Mutating a minibinder against shikimate kinase

The starting design is a 66-residue minibinder with three helices, set against shikimate kinase from Phycisphaerales. Its first helix lies on the target's Trp53, its second runs from target Val49 toward Arg14 and Arg148, and its third meets the target helix bearing Glu140. Every structure and every shift in binding here comes from computation, not experiment.

Target: MTARRPHLLLIGLRGSGKSTAGRRLAERAREAFTDLDREVLSHLRCTTVAEVWETLGEPAFRRAETEVLGTLLAGHPGIIALGGGTPTAPGAADLISEARASGRVRVVYLRCQPNELAARLRGAVGPDRPPLLGTDALTEMEEVFNRRDGLYQRLADVVIEGMASIEETVDGVERAWSGGQ

Starting design: MAEETDYEVLRRVLRRFRRAFRRAGGDEALLRRIEADVIERYYDLGSEASPFLVRELERLIREAEA

Predicted starting complex, target first:
């Protein structure tokens, strides 16, 4: 009988590959994968964040992020990808830090440089989608990265530089998940 | 006295954009896509993104009103 693995939390900015890496690792490890944003939307009985914006407002979303995360961390261990903003929700950073200190979570930060994040997000926009914000995407990513990077590094057990292939990223995340058991 | 939060500012500017875009005869499907993109970026990136989103919306408002 082996010791139970901690939850694996993947953190990082939009475009860092958290959900892709988390889902692939969960398949490999035969563990549950959770996209926190989807669980928060389900909890709020909404389909999209635009619906939340119109009906409940952003503060309700942020409160739900921390509540839903707390529920997941009290349950069966699995792989959880957090939304980029989730660690900034009221009480979320403290919740993550406490679970990490108690050995219930292993936190992995998928760290990507702003230019790579911007390129990935630009590549995800289809040719029929008019560019609302194309001229400032890199500047935006630089500003958010500069303000967020410190928090992510403080929360993380391991930082993985996200320049590698998805396969290399999954391998690195798996090693990080296993390396403090 | 009371200062608006980044959320309140963005919400107000987004409503201004919606009105200006419709007044200019803009396509409703495009409007919904723009609004969804703004909202998704705000929720994912947080208050740090608000100044950029506001500036970009204000540019689009000026273009719609020109």
């Amino acid at each position: 009988m082996t010791a139970r693995r901690p939850h694996l939390l993947l953190i990082g900015l939009r475009g860092s590959g958290k959900s892709t890496a988390g889902r692939r690792l969960a398949e490999r490890a035969r563990e549950a994968f959770t996209d926190l944003d989807r669980e928060v939307l389900s909890h709020l009985r909404c389909t999209t964040v635009a619906e939340v914006w119109e009906t409940l407002g952003e503060p309700a979303f942020r409160r739900a992020e921390t509540e839903v995360l707390g529920t997941l961390l009290a349950g069966h261990p699995g792989i959880i990808a957090l939304g980029g903003g989730t660690p900034t929700a009221p009480g979320a950073a403290d919740l993550i830090s406490e679970a990490r200190a108690s050995g219930r979570v292993r936190v992995v930060y998928l760290r990507c440089q702003p230019n790579e994040l911007a390129a990935r997000l630009r590549g995800a926009v289809g040719p029929d989608r008019p560019p609302l914000l194309g001229t400032d995407a890199l500047t935006e990513m630089e500003e958010v990265f500069n303000r967020r990077d410190g928090l992510y590094q403080r929360l993380a057990d391991v930082v993985i530089e996200g320049m590698a292939s998805i396969e290399e990223t999954v391998d690195g995340v798996e090693r990080a998940w296993s390396g403090g058991q | 006295m009371a200062e608006e939060t980044d959320y309140e500012v963005l919400r107000r500017v987004l409503r201004r954009f919606r009105r200006a875009f419709r007044r200019a005869g803009g396509d409703e499907a495009l409007l919904r896509r723009i609004e969804a993109d703004v909202i998704e970026r705000y929720y994912d990136l947080g208050s740090e993104a608000s100044p950029f989103l506001v500036r970009e919306l204000e540019r689009l408002i000026r273009e719609a009103e020109a």

Each round mutates the template, the best binder so far.

Problem 1. What does L45N+R59Q do?

Solution. The modelled interface improves, and this becomes the template. In helix 2, Asn45 keeps leucine's contacts with target Val144 and Arg148 and hydrogen-bonds to Glu140, plausibly a better match for that acidic neighbor. Binder Asp44 gains a salt bridge to target Arg14. Position 59 makes no steady contact either way.

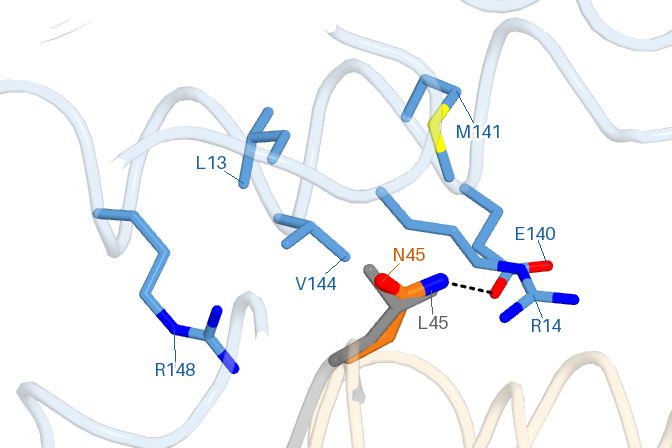
L45N near target Glu140, Val144 and Arg148, with the old side chain gray, the new one orange and target residues blue. Dashes in these pictures mark polar contacts in a single prediction; the discussion ignores those that don't recur across predictions.

Problem 2. How does Y7K+L57A fare?

Solution. It is a poorer predicted binder. In helix 1, Lys7 still touches target Trp53 and Glu58, but loses tyrosine's contact with Gly57 and hydrogen bond to the Trp53 backbone. Binder position 57 has no steady target contact, though alanine might weaken the binder's own packing.

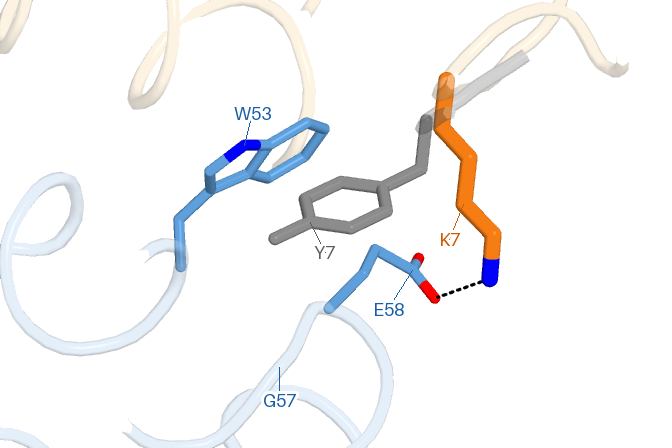
Y7K beside target Trp53, Gly57 and Glu58.

Problem 3. What follows from R11I+D44E?

Solution. The pair is computed to be strongly unfavorable. Ile11 gives up arginine's packing on target Trp53. Glu44 keeps the negative charge but loses the salt bridge to target Arg14, suggesting that side-chain length matters here.

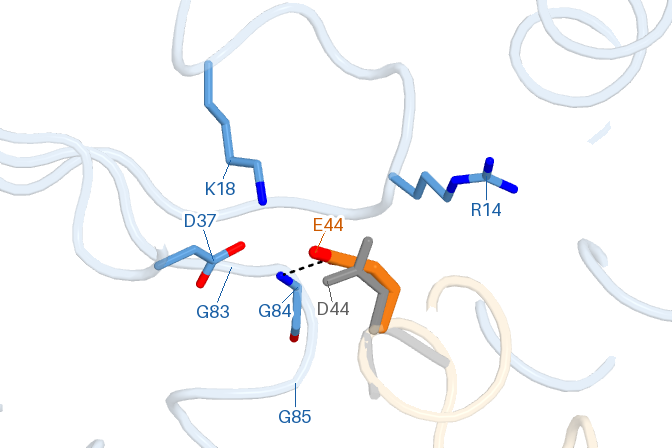
D44E near target Arg14 and Gly83 to Gly85.

Problem 4. What happens with I39V+F52Q?

Solution. It underperforms badly in silico, and cannot be placed reliably on the target. In the template, Ile39 rests on target Val49, Ala50 and Trp53, while Phe52 covers Asp136, Thr139, Glu140 and Glu143. Both mutations remove nonpolar surface, a possible cause.

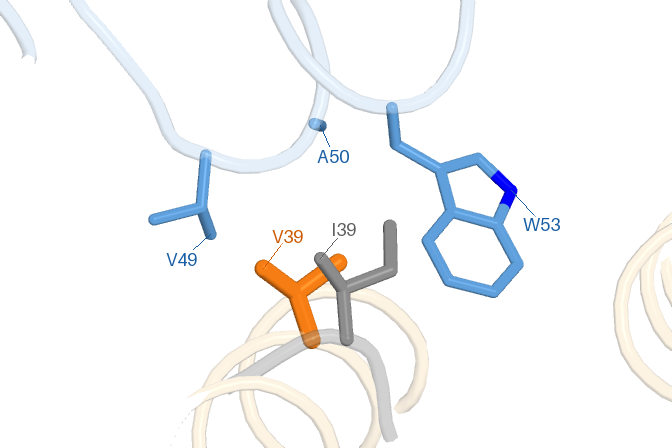
I39V, overlaid on the earlier pose, by target Val49, Ala50 and Trp53.

Problem 5. How does Y7R+A36E+Y43L compare?

Solution. It outperforms the template in silico and replaces it. Arg7 trades tyrosine's hydrogen bond for a salt bridge to target Glu58. Unlike alanine, Glu36 reaches the target, hydrogen-bonding to the backbone of Val49 and Ala50 at the start of a helix, where carboxylates often fit well. Leu43 lets go of target Trp53 and Glu58 but keeps Val49 and Phe61. The credit cannot be apportioned.

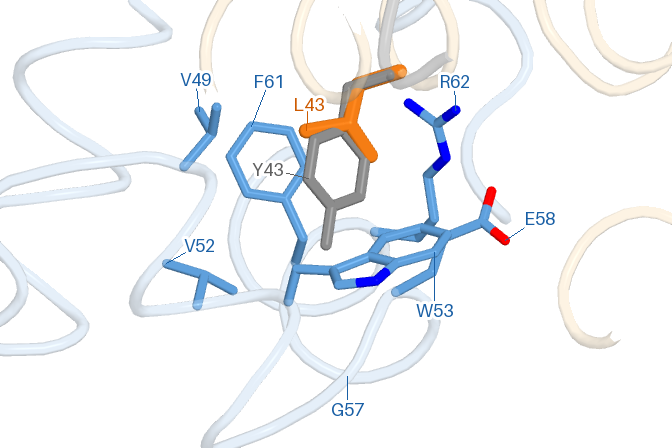
Y43L among target Val49, Trp53, Glu58 and Phe61.

Problem 6. What is the effect of Y42H+D44A+F52G?

Solution. The modelled interface deteriorates. His42 preserves tyrosine's contacts with target Trp53 and Glu58, so the other mutations are likelier causes. Ala44 cannot form the salt bridge to target Arg14, and Gly52 replaces broad ring packing with a backbone hydrogen bond to target Glu143.

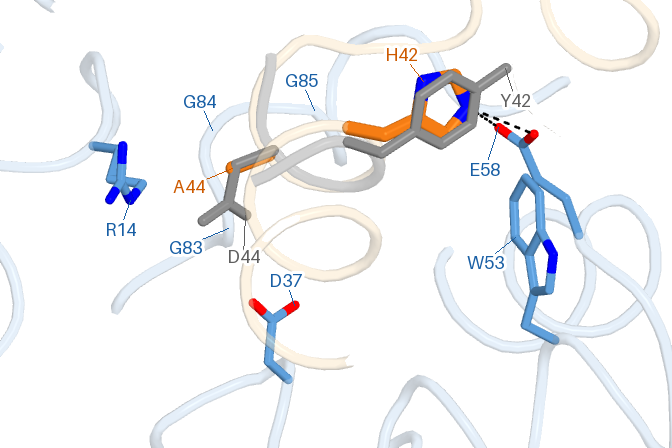
D44A and Y42H with target Arg14, Trp53 and Glu58.

Problem 7. Where does E36R+G46P lead?

Solution. The result is far inferior by the score. Arg36 loses glutamate's hydrogen bonds to the target's Val49 and Ala50 backbone. Pro46, like glycine, only grazes the target, but may strain the binder's loop. The binder shifts, and its Asp44 parts from target Arg14.

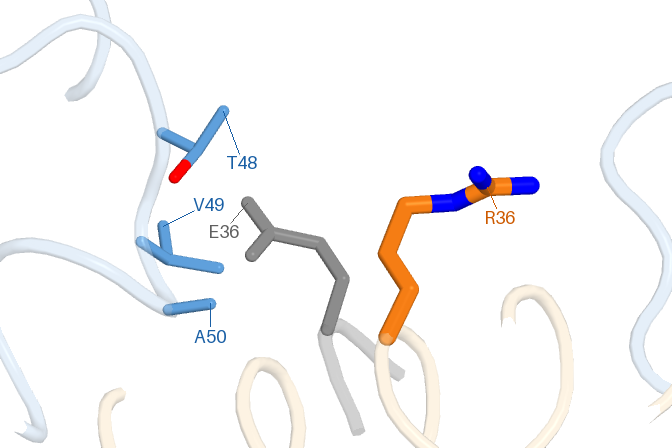
E36R beside target Thr48, Val49 and Ala50.

Problem 8. What comes of V38T+S50I?

Solution. This is a better predicted binder and becomes the template. Thr38 merely brushes target Leu132, as valine did, and binder position 50 has no steady target contact. Binder Arg7 and Glu48 gain packing on target Pro59 and Glu143 respectively, but the mutated residues' own contacts do not explain the gain.

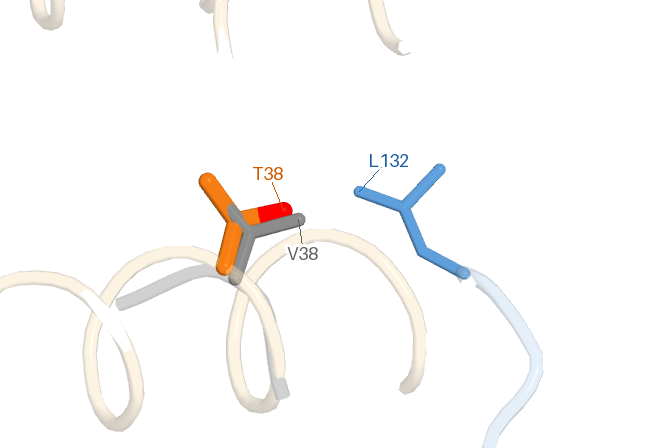
V38T near target Leu132.

Problem 9. How does L30V+Y42Q perform?

Solution. Predicted binding is much poorer. Position 30 stays in faint contact with target Pro131. Gln42 hydrogen-bonds to target Trp53 and Glu58 but loses the packing that tyrosine and histidine both supply, suggesting that a ring matters here.

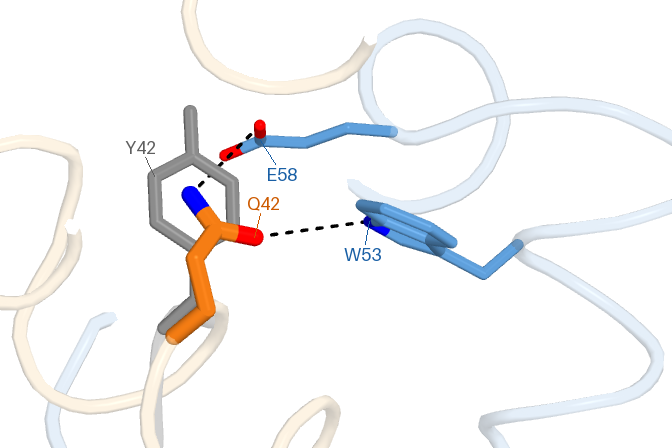
Y42Q against target Trp53 and Glu58.

Problem 10. What does N45L+E56R change?

Solution. The modelled interface deteriorates sharply. Restoring Leu45 removes the hydrogen bond to target Glu140, and binder Asp44 loses its salt bridge to target Arg14, mirroring round 1. In helix 3, Arg56 also leaves target Gly134 and Thr135 for Pro131 and Leu132.

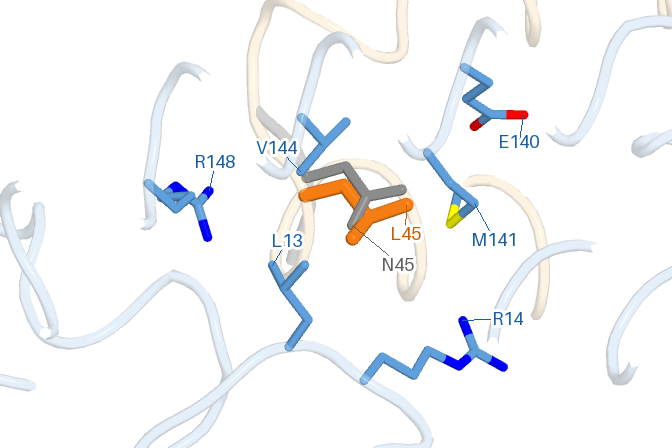
N45L near target Glu140, Val144 and Arg148.

Problem 11. How does R18L+E56Q+L57N turn out?

Solution. It is inferior by the score. Leu18 forfeits arginine's salt bridge to target Glu54, and Gln56 loses glutamate's hydrogen bond to the target's Thr135 backbone. Asn57 drops a faint contact with target Leu132 and may suit the binder's own packing less well than leucine.

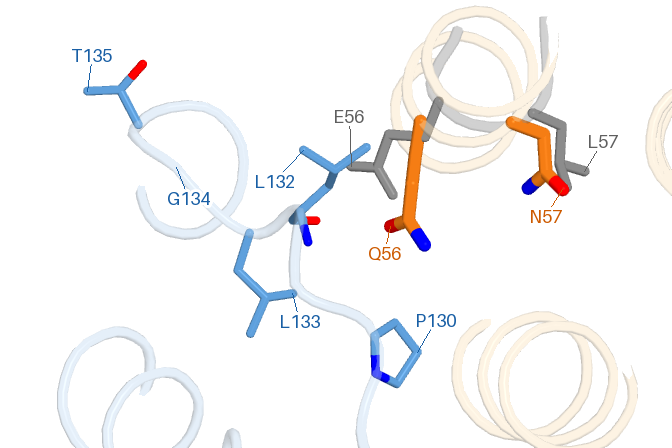
E56Q and L57N by the target loop from Leu132 to Thr135.

Problem 12. What results from R18K+D44W+N45F?

Solution. The combination is computed to be highly unfavorable. Lys18, though positive, does not keep the salt bridge to target Glu54. Trp44 hydrogen-bonds to target Asp37 but loses the Arg14 salt bridge and the bonds to Gly84 and Gly85. Phe45 packs on target Met141 but sacrifices the hydrogen bonds to Glu140 and Arg148. Bulk seems a poor substitute for these polar contacts.

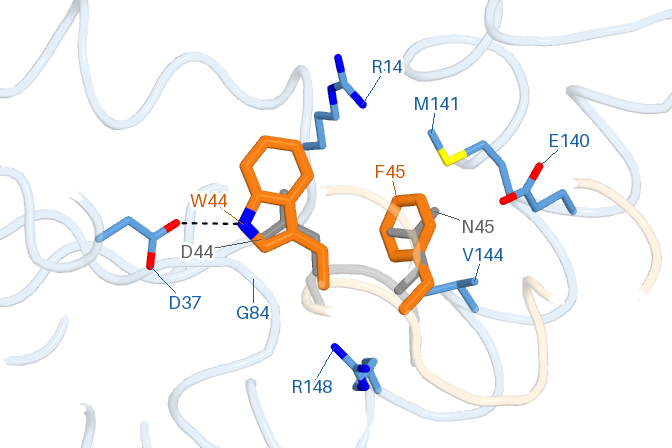
D44W and N45F near target Arg14, Asp37, Glu140 and Met141.

Problem 13. What about L43V+F52N?

Solution. It underperforms by a wide margin in silico. Val43 keeps leucine's contacts and adds target Trp53. Asn52 hydrogen-bonds to the target's Asp136 backbone but uncovers Thr139, Glu140 and Glu143. That lost packing may be responsible, although binder Arg18 also parts from target Glu54.

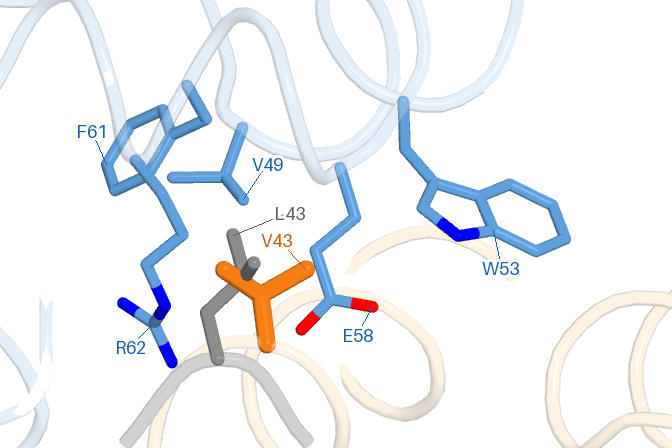
L43V among target Val49, Trp53 and Phe61.

Problem 14. How does L10E+E36D+R41M behave?

Solution. It is a far poorer predicted binder, with no dependable placement. Glu10 puts a charge where leucine met target Trp53, Asp36 may be too short to reach the target's Val49 backbone, and Met41 cannot keep arginine's salt bridge to target Glu140. Any of these could contribute.

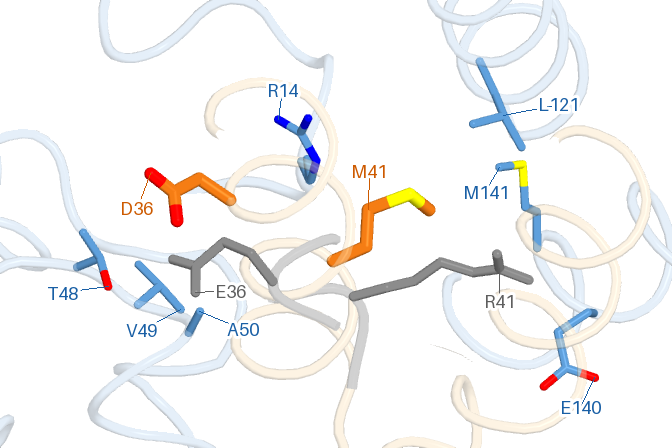
R41M and E36D with target Glu140, Val49 and Ala50.

Problem 15. What does R33E+D37E bring?

Solution. The modelled interface is about as good as before, and the template stays. Glu33 loses only glancing contacts with the target loop around Arg129. Binder Glu37, longer than aspartate, forms a salt bridge to that arginine and packs on target Leu133, without evident net benefit.

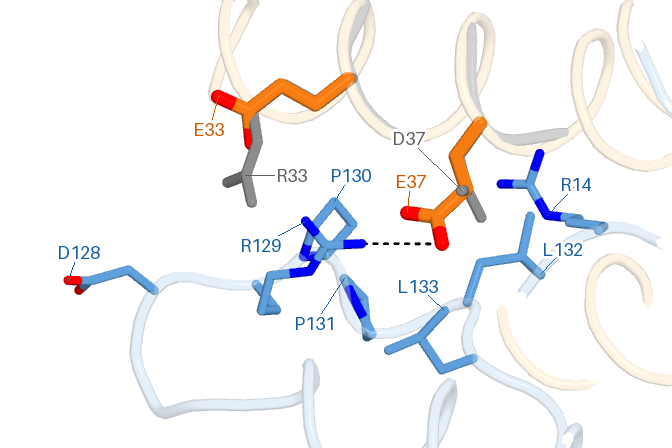
D37E and R33E near target Arg129, Pro131 and Leu133.

Problem 16. What is the outcome of E40A+E56D?

Solution. The pair is computed to be roughly neutral, so the template is kept. Ala40 loosens contact with target Val49, and the shorter Asp56 loses the hydrogen bond to target Thr135. These contacts look dispensable, which points to other causes in rounds 10 and 11.

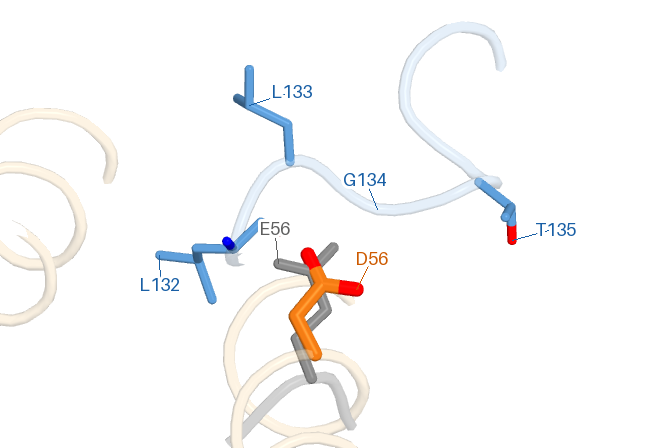
E56D beside target Leu132, Gly134 and Thr135.

Problem 17. How does L43E+L60R do?

Solution. It underperforms in silico. Glu43 gains a salt bridge to target Arg62 and a hydrogen bond to Trp53, but sets a charge against nonpolar Val49 and Phe61, which may be costly. Arg60 loses leucine's packing on target Leu132, and binder Arg11 leaves target Trp53.

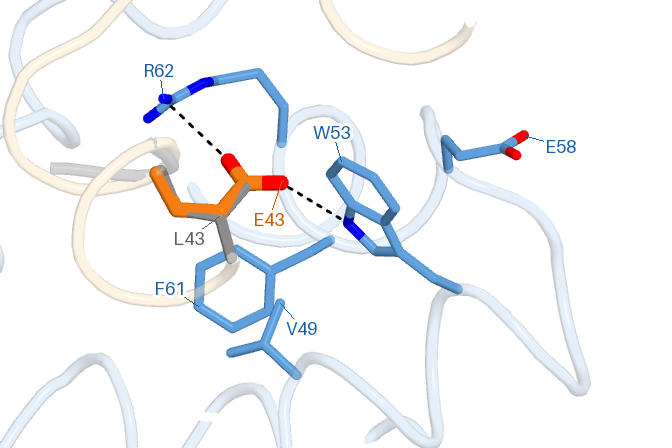
L43E among target Val49, Trp53, Phe61 and Arg62.

Problem 18. What happens with L14M+N45W?

Solution. The modelled interface deteriorates greatly. Met14 only skims target Trp53, as leucine did. Trp45 reaches target Leu121 and Met141 but loses the hydrogen bond to Glu140, while binder Asp44 loses its salt bridge to target Arg14. The extra packing apparently does not compensate.

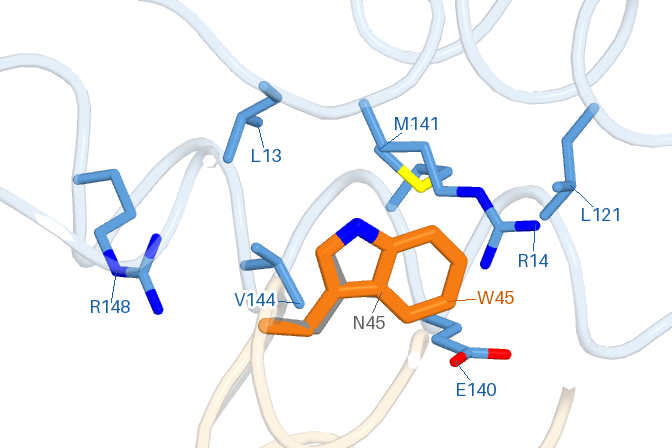
N45W among target Leu121, Glu140, Met141 and Val144.

The best design is the template from round 8, carrying Y7R+A36E+V38T+Y43L+L45N+S50I+R59Q. It is far superior to the start by the score, and its interface is predicted with confidence.

Final design: MAEETDREVLRRVLRRFRRAFRRAGGDEALLRRIEEDTIERYLDNGSEAIPFLVRELEQLIREAEA

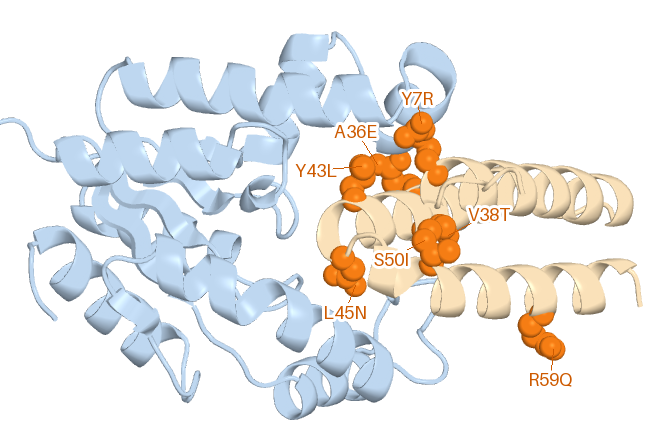
The final complex, with the target pale blue, the binder pale orange and side chains that differ from the start as orange spheres.

Since the mutations always come in groups, the lessons for single positions are inferences. The predictions favor short polar residues at the end of binder helix 2: Asp44 facing target Arg14 and the Gly84–Gly85 backbone, and Asn45 bonding to target Glu140. They also favor Glu36 against the backbone of target Val49 and Ala50, and arginines at binder positions 7, 18 and 41 opposite target Glu58, Glu54 and Glu140, respectively.

Around target Val49, Trp53 and Phe61, the favored binder offers nonpolar packing from Leu10, Ile39 and Leu43, with a ring at 42 and Arg11 alongside. Its Phe52 covers the target surface around Glu140, and its Leu60 meets target Leu132. Binder positions 33, 37 and 40 appear tolerant, as does aspartate at 56. The predictions argue against bulky hydrophobic residues at 44 or 45, small or polar ones at 52, a positive charge at 36, and new charges in the nonpolar patches.